Changing the interface of a minibinder against a DUF302 protein

The starting design was a helical minibinder of 70 residues, set against a DUF302 domain-containing protein from Acidobacteriota. All structures and binding outcomes here were computed, not measured.

Target: MVFEVKSTKSLDQIGRDIADAASRHKFGVLTVHDLQKKMQEKGIQMDREVRIFEVCNPKQAKEVIEANPTVSTALPCRISVYREGEGYTLSTLRPTDTMKAFDDASIDDVAKQVEVAMIAIMKEAAG

Starting design: SEGRILSREDGEALLLWLFMVAEQQGDPELYQRLAALKEQGRFSLKDALAVVKGHVDEEQIRFLRENFAQ

Predicted starting complex, target first:
Amino acid sequence: MVFEVKSTKSLDQIGRDIADAASRHKFGVLTVHDLQKKMQEKGIQMDREVRIFEVCNPKQAKEVIEANPTVSTALPCRISVYREGEGYTLSTLRPTDTMKAFDDASIDDVAKQVEVAMIAIMKEAAG
Amino acid sequence: SEGRILSREDGEALLLWLFMVAEQQGDPELYQRLAALKEQGRFSLKDALAVVKGHVDEEQIRFLRENFAQ
């Protein structure tokens, strides 16, 4: 289901470390959604800091979409970082769980590889 | 090495990733520039970096250099 790790780093430092760790694992950050900032820009008060990092390994993405284009509905992978207590939690849906929705054994090995990389990225970024 | 023409596999993966960036950021101008790059045929990392200038951030540029430089 969900994989979580905690961090005592600042949100900005976690974000930089996600980009660095992702690159080491051949994932690039496609975009970052700062939900608190986006809500405030629209005049909506939101007290909780939440940033969502969309990350993608281009070669693995191409491989899985060519094998089963329906999988594109679950891409890119997302790391959510949000304030909890005095620190932050990094969380993601486990690719091995989300890919079960497609009922396609041919993507199981890629889903496992992506999950290993995502967990490594999140642990490295969390410190 | 940034001027070396990318392999077909690397060029296709790079374009896929950048088209996803353009889509997720809602940047139709970047999308059009990438489409033009694709129509030119084979290209180098240097060509791609020139195309995306002003449309991606420093971390995205670093990712491209670290993962597509020959």

The binder sat on helices 1 and 4. From helix 1, Trp17, Met20 and Val21 gathered around target Leu30, Ala13 and Leu16 lay by the target's Pro58–Lys62 helix, and Asp10 and Glu12 paired with target Lys59 and Lys62. From helix 4, Phe63 covered target Ser23, Phe27, Gly28 and Pro58, while Arg62 paired with target Asp20.

1. Once E12D, L16K and Q60E were made, the predicted interaction was severely undermined, and no reliable pose emerged. The binder's Glu12 and Leu16 had both rested on target Lys62, so a lysine at 16 may have met repulsion. Glutamate at 60 also lacked the donor group Gln60 could offer the backbone of target Val29 and Leu30.

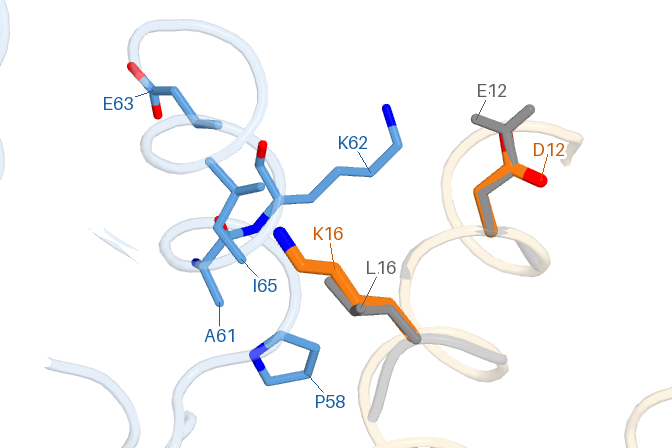
L16K and E12D laid onto the earlier pose near target Pro58, Ala61 and Lys62, with old side chains gray, new ones orange and target residues blue. These views use one predicted model apiece and draw its polar contacts as dashes; the text counts only contacts that most of the models share.

2. With E12V and F68N, predicted binding was badly compromised. The mutant could not be placed confidently. Valine could not keep Glu12's salt bridge to target Lys62, while the binder's Phe68 had only grazed target Pro58 and may have mattered more to the binder's own fold.

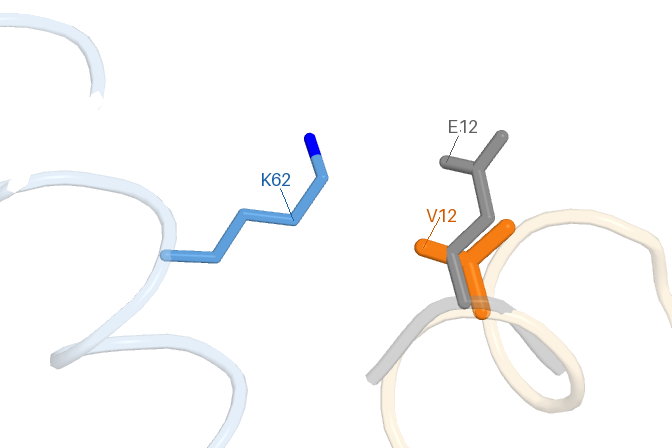
E12V beside target Lys62.

3. The Q24S, E59F, E66T mutant was a stronger predicted binder than the start and became the best design so far. Ser24 still lay against target Thr31 and hydrogen-bonded to target Glu54, which glutamine had merely leaned on. Phe59 extended its reach from target Ala19 to Arg16, and Phe63 picked up target Lys26. The new polar bond and broader nonpolar cover plausibly outweighed the losses: the side-chain hydrogen bonds to target Ser23 from binder positions 66 and 67, and Glu12's salt bridge.

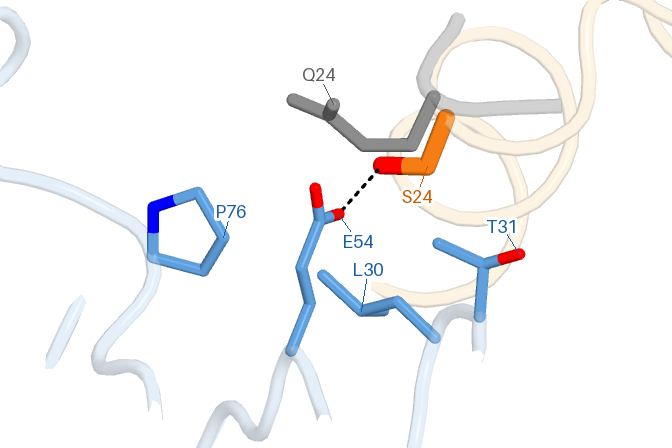
Q24S among target Leu30, Thr31, Glu54 and Pro76.

4. Given D10F, L16M and V21T, the binder was expected to bind far worse than the best design so far. Phe10 found no lasting partner where aspartate had paired with target Lys59, and the more polar Thr21 hardly reached target Leu30. Met16 added target Ala61 and Glu12 regained its salt bridge, but apparently neither made up for those losses.

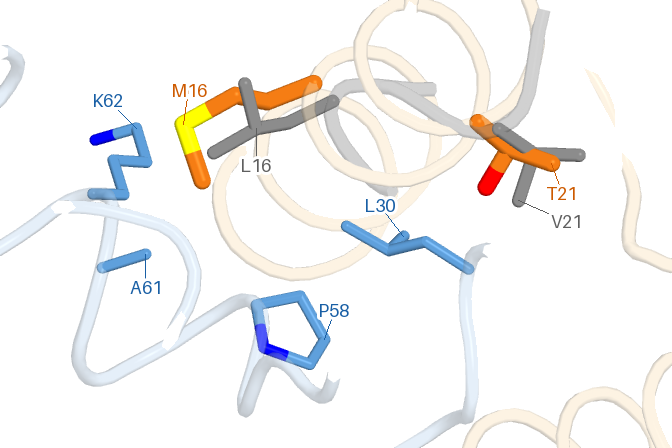
L16M and V21T with target Leu30, Pro58, Ala61 and Lys62.

5. L16G, S24E and F68Y weakened the modelled interaction. Glycine gave up Leu16's packing on target Pro58 and Lys62, and the binder's Ala13 also came off that proline. Glu24 put a negative charge beside target Glu54, probably a poor trade for serine's hydrogen bond. Tyr68, like the phenylalanine, only skimmed the target.

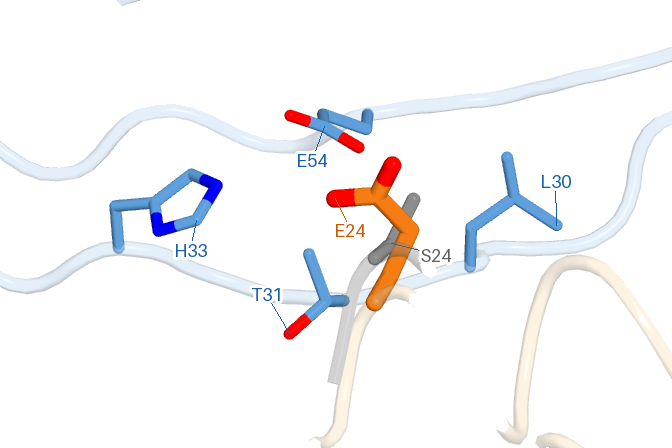
S24E near target Leu30, Thr31, His33 and Glu54.

6. E12L, S24P and F63V were predicted to cost a great deal of binding, and they left the pose uncertain. The binder's Glu12 had by now only brushed target Lys62, so the other changes were likelier culprits. Proline removed Ser24's hydroxyl and could distort helix 1, and valine was small for the target's Ser23–Gly28 patch that Phe63 had covered.

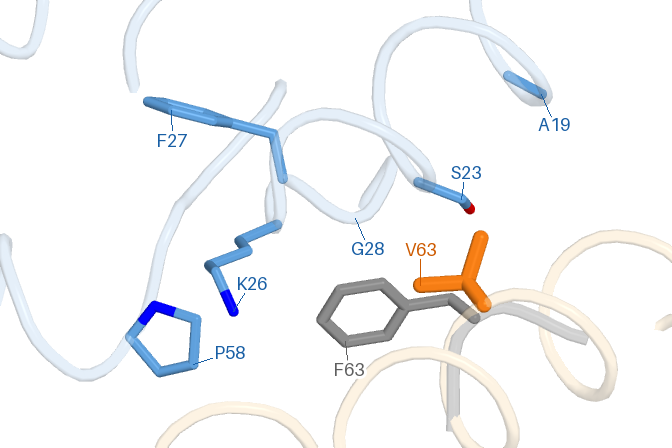
F63V laid onto the earlier pose by target Ser23, Lys26, Phe27 and Gly28.

7. The A13I, M20Y mutant was predicted to be a much weaker binder. Both side chains found new partners, with Ile13 reaching target Lys62 and Tyr20 leaving target Cys56 for Pro76 and a hydrogen bond to Glu54. However, the binder's Ser24 lost both target Thr31 and Glu54, suggesting that the added bulk displaced a well-seated neighbour.

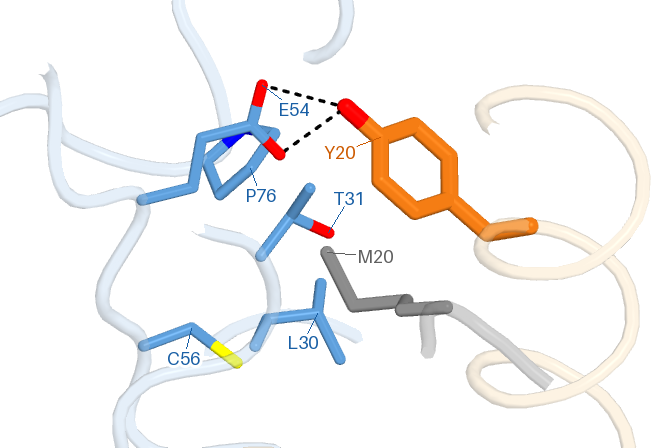
M20Y among target Leu30, Glu54, Cys56 and Pro76.

8. With W17F, V21I and N67Q, the binder was predicted to bind worse. Phe17 kept target Gly28, Leu30 and Pro58 but not Cys56, and the binder's Leu16 shifted from target Pro58 to Ala61. Ile21 stayed on target Leu30, while Gln67 kept the backbone bond to target Ser23 and added Lys26. These modest shifts did not clearly explain the decline.

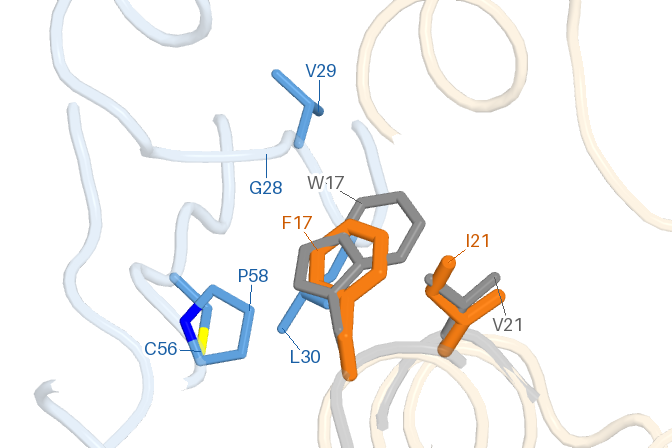
W17F and V21I with target Gly28, Leu30, Cys56 and Pro58.

9. Once W17Q, Q60W and F63N were in place, the computed interaction deteriorated sharply, with no dependable binding mode. The binder's Trp17 and Phe63 had both lain over target Gly28, where the absence of a side chain leaves room for flat rings. Polar amides presumably filled that space poorly, and tryptophan at 60 was unlikely to reproduce glutamine's bonds to the target backbone.

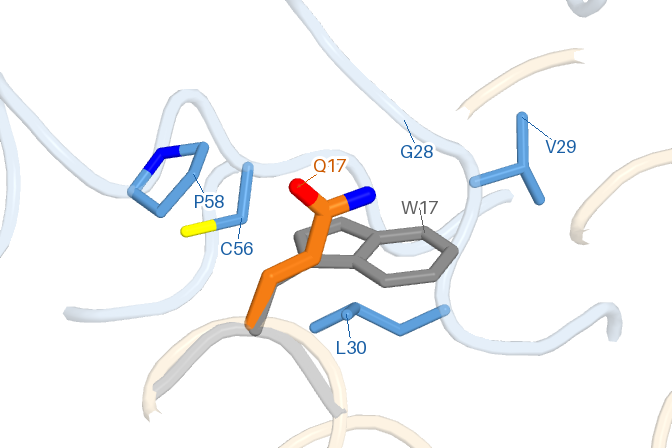
W17Q laid onto the earlier pose over target Gly28, Leu30, Cys56 and Pro58.

10. D10K, F59Y and R62H were expected to impair binding greatly. Lys10 lost the pairing with target Lys59, and His62 held target Asp20 by a hydrogen bond in place of a salt bridge. Tyr59 moved from target Arg16 toward Gly15, Val29, Val32 and Phe53. The binder's Ala13 let go of the target and Met20 left target Leu30, suggesting that the whole binder had shifted.

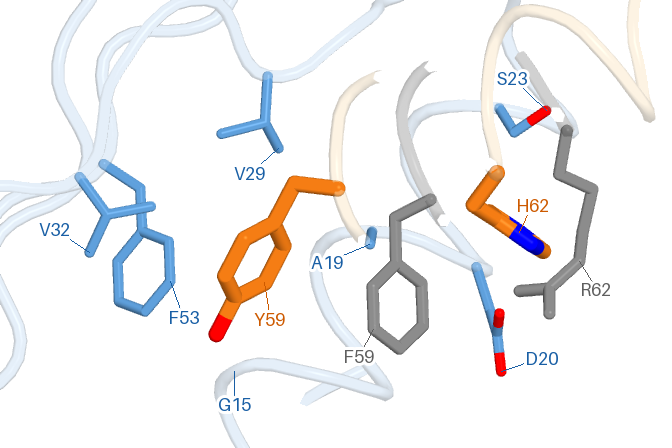
F59Y and R62H near target Ala19, Asp20, Val29 and Phe53.

11. The W17N, V21I mutant was a far weaker binder in the prediction and had no trustworthy pose. Isoleucine at 21 had still reached target Leu30 in mutant 8, so suspicion fell mainly on Asn17. It was probably too short and polar to cover target Gly28, Leu30, Cys56 and Pro58 as tryptophan had.

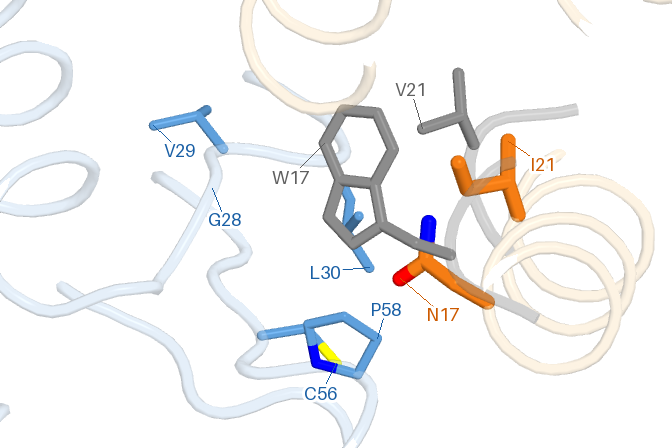
W17N and V21I beside target Gly28, Leu30, Cys56 and Pro58.

12. Given E9L and A13H, the binder was expected to bind much worse, and its position was unresolved. The binder's Glu9 had rested on target Lys59, and leucine removed an acid from beside that positive charge. Ala13 had fitted against target Pro58 and Lys59, where histidine, like isoleucine earlier, may have been too bulky.

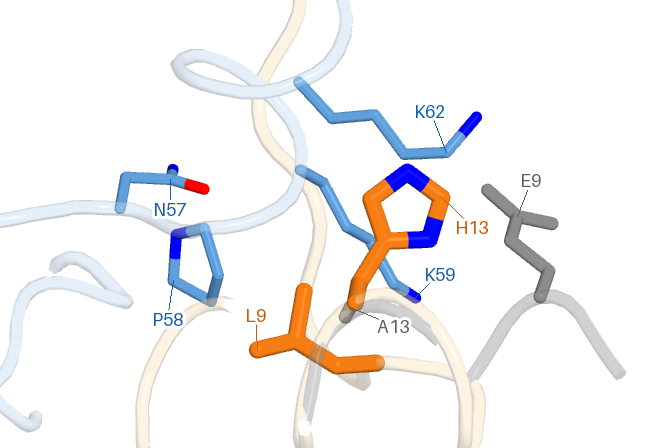
A13H and E9L laid onto the earlier pose near target Pro58, Lys59 and Lys62.

13. With E9Q, F59Y and F63L, the predicted interaction was heavily undermined. Gln9 left target Lys59, Tyr59 exchanged target Arg16 for Asp20, and Leu63 slid from target Ser23 toward Pro58. The binder's Ala13 and Leu16 both lost that proline, and Met20 lost target Cys56. The smaller residue at 63 may have unsettled helix 1.

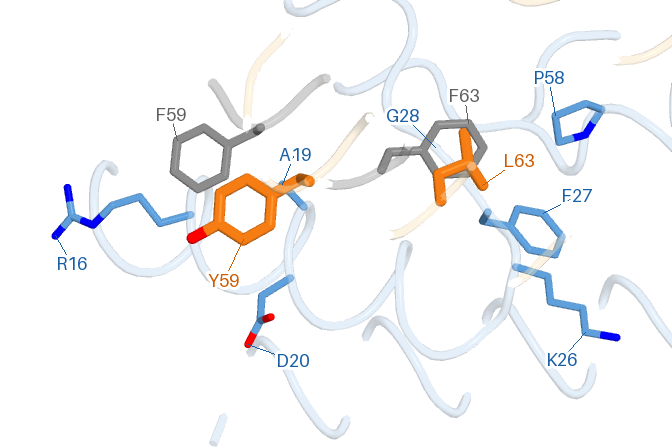
F63L and F59Y with target Arg16, Ala19, Asp20, Phe27 and Pro58.

14. D10A, L16V and F63A severely damaged predicted binding, and no convincing complex formed in the model. Every change trimmed a contacting side chain: the acid paired with target Lys59, the leucine on target Pro58 and Lys62, and the ring over target Phe27 and Gly28. Their separate costs could not be told apart.

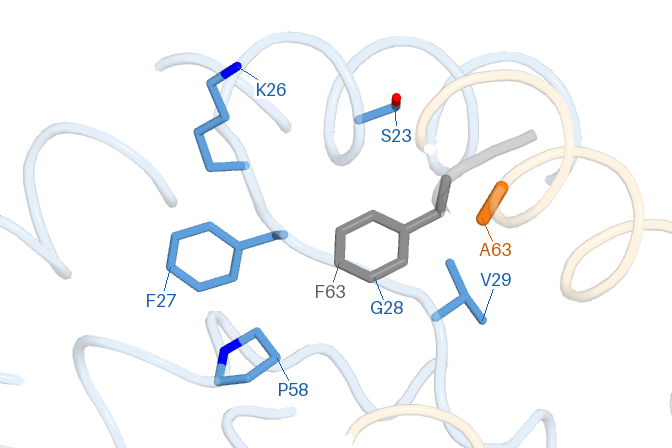
F63A by target Ser23, Lys26, Phe27 and Gly28.

15. The F63L, T66Y mutant was also a much weaker predicted binder. Tyr66 spread over target Ser23, Arg24 and Lys26, where threonine had scarcely made contact, and the binder's Glu12 regained target Lys62 but approached the like charge of target Glu66. Leu63 again left target Ser23 for Pro58, and helix 1 lost the same packing on target Pro58 and Cys56 as in mutant 13. That repetition pointed to F63L, though it was never tested alone.

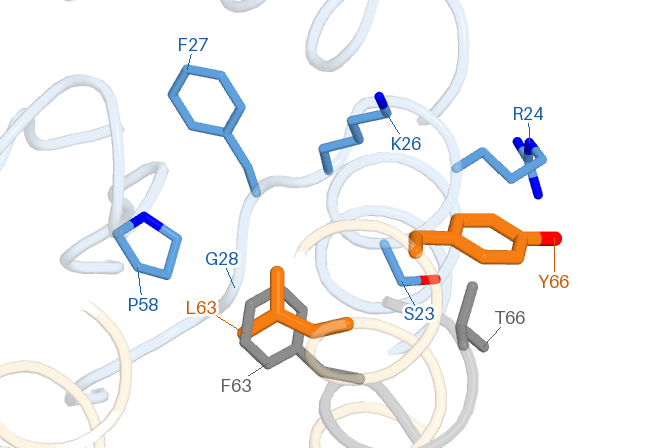
F63L and T66Y near target Ser23, Arg24, Lys26 and Pro58.

16. Given W17F and K38E, the binder was predicted to bind better than the best design so far, and both changes were kept. Phe17 held target Gly28, Leu30 and Pro58 and exchanged Cys56 for Val29, while the binder's Gln25 regained a hydrogen bond to the backbone of target Leu30. Position 38, on helix 2, made no steady contact before or after, so any contribution was presumably indirect. Since W17F also appeared in mutant 8, where predicted binding fell, its value may have depended on the accompanying changes.

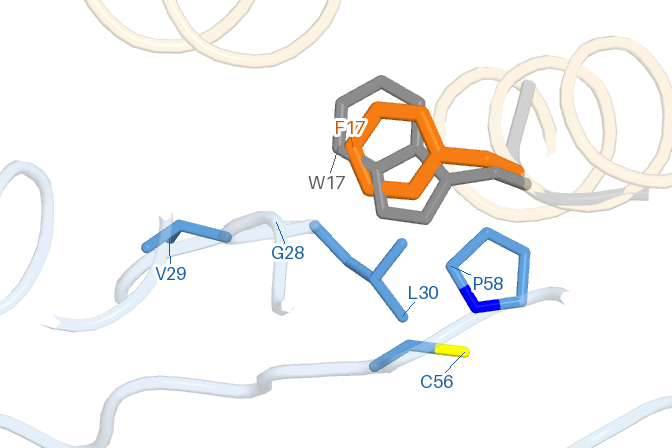
W17F over target Gly28, Val29, Leu30 and Pro58.

The best design overall carried W17F, Q24S, K38E, E59F and E66T. It had a confidently modelled interface and was predicted to bind far better than the start.

Final design: SEGRILSREDGEALLLFLFMVAESQGDPELYQRLAALEEQGRFSLKDALAVVKGHVDEFQIRFLRTNFAQ

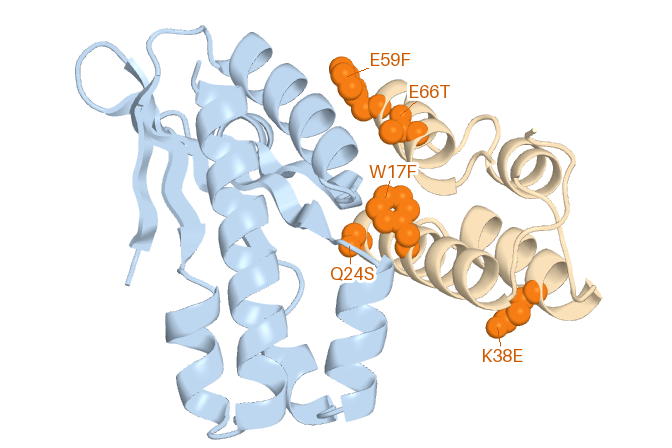
The whole final complex, with the target pale blue, the binder pale orange and side chains that differ from the start as orange spheres.

Although no change was tested alone, the predictions favored a nonpolar centre over target Gly28, Leu30 and Pro58. On the binder, that meant an aromatic ring at 17 and phenylalanine at 63, supported by Leu16, Met20, Val21 and a small Ala13. At the edges they favored Phe59 on target Arg16 and Ala19, Ser24 bonding to target Glu54, and Gln25 and Gln60 bonding to the target backbone around Leu30. Asp10 and Arg62 supplied charges complementary to target Lys59 and Asp20, whereas Glu12's salt bridge came and went without tracking the outcome. The changes to avoid, on these predictions, were polar residues at 17, smaller ones at 63, extra bulk at 13 or 20, tyrosine at 59, and like charges facing target Glu54, Lys59 or Lys62.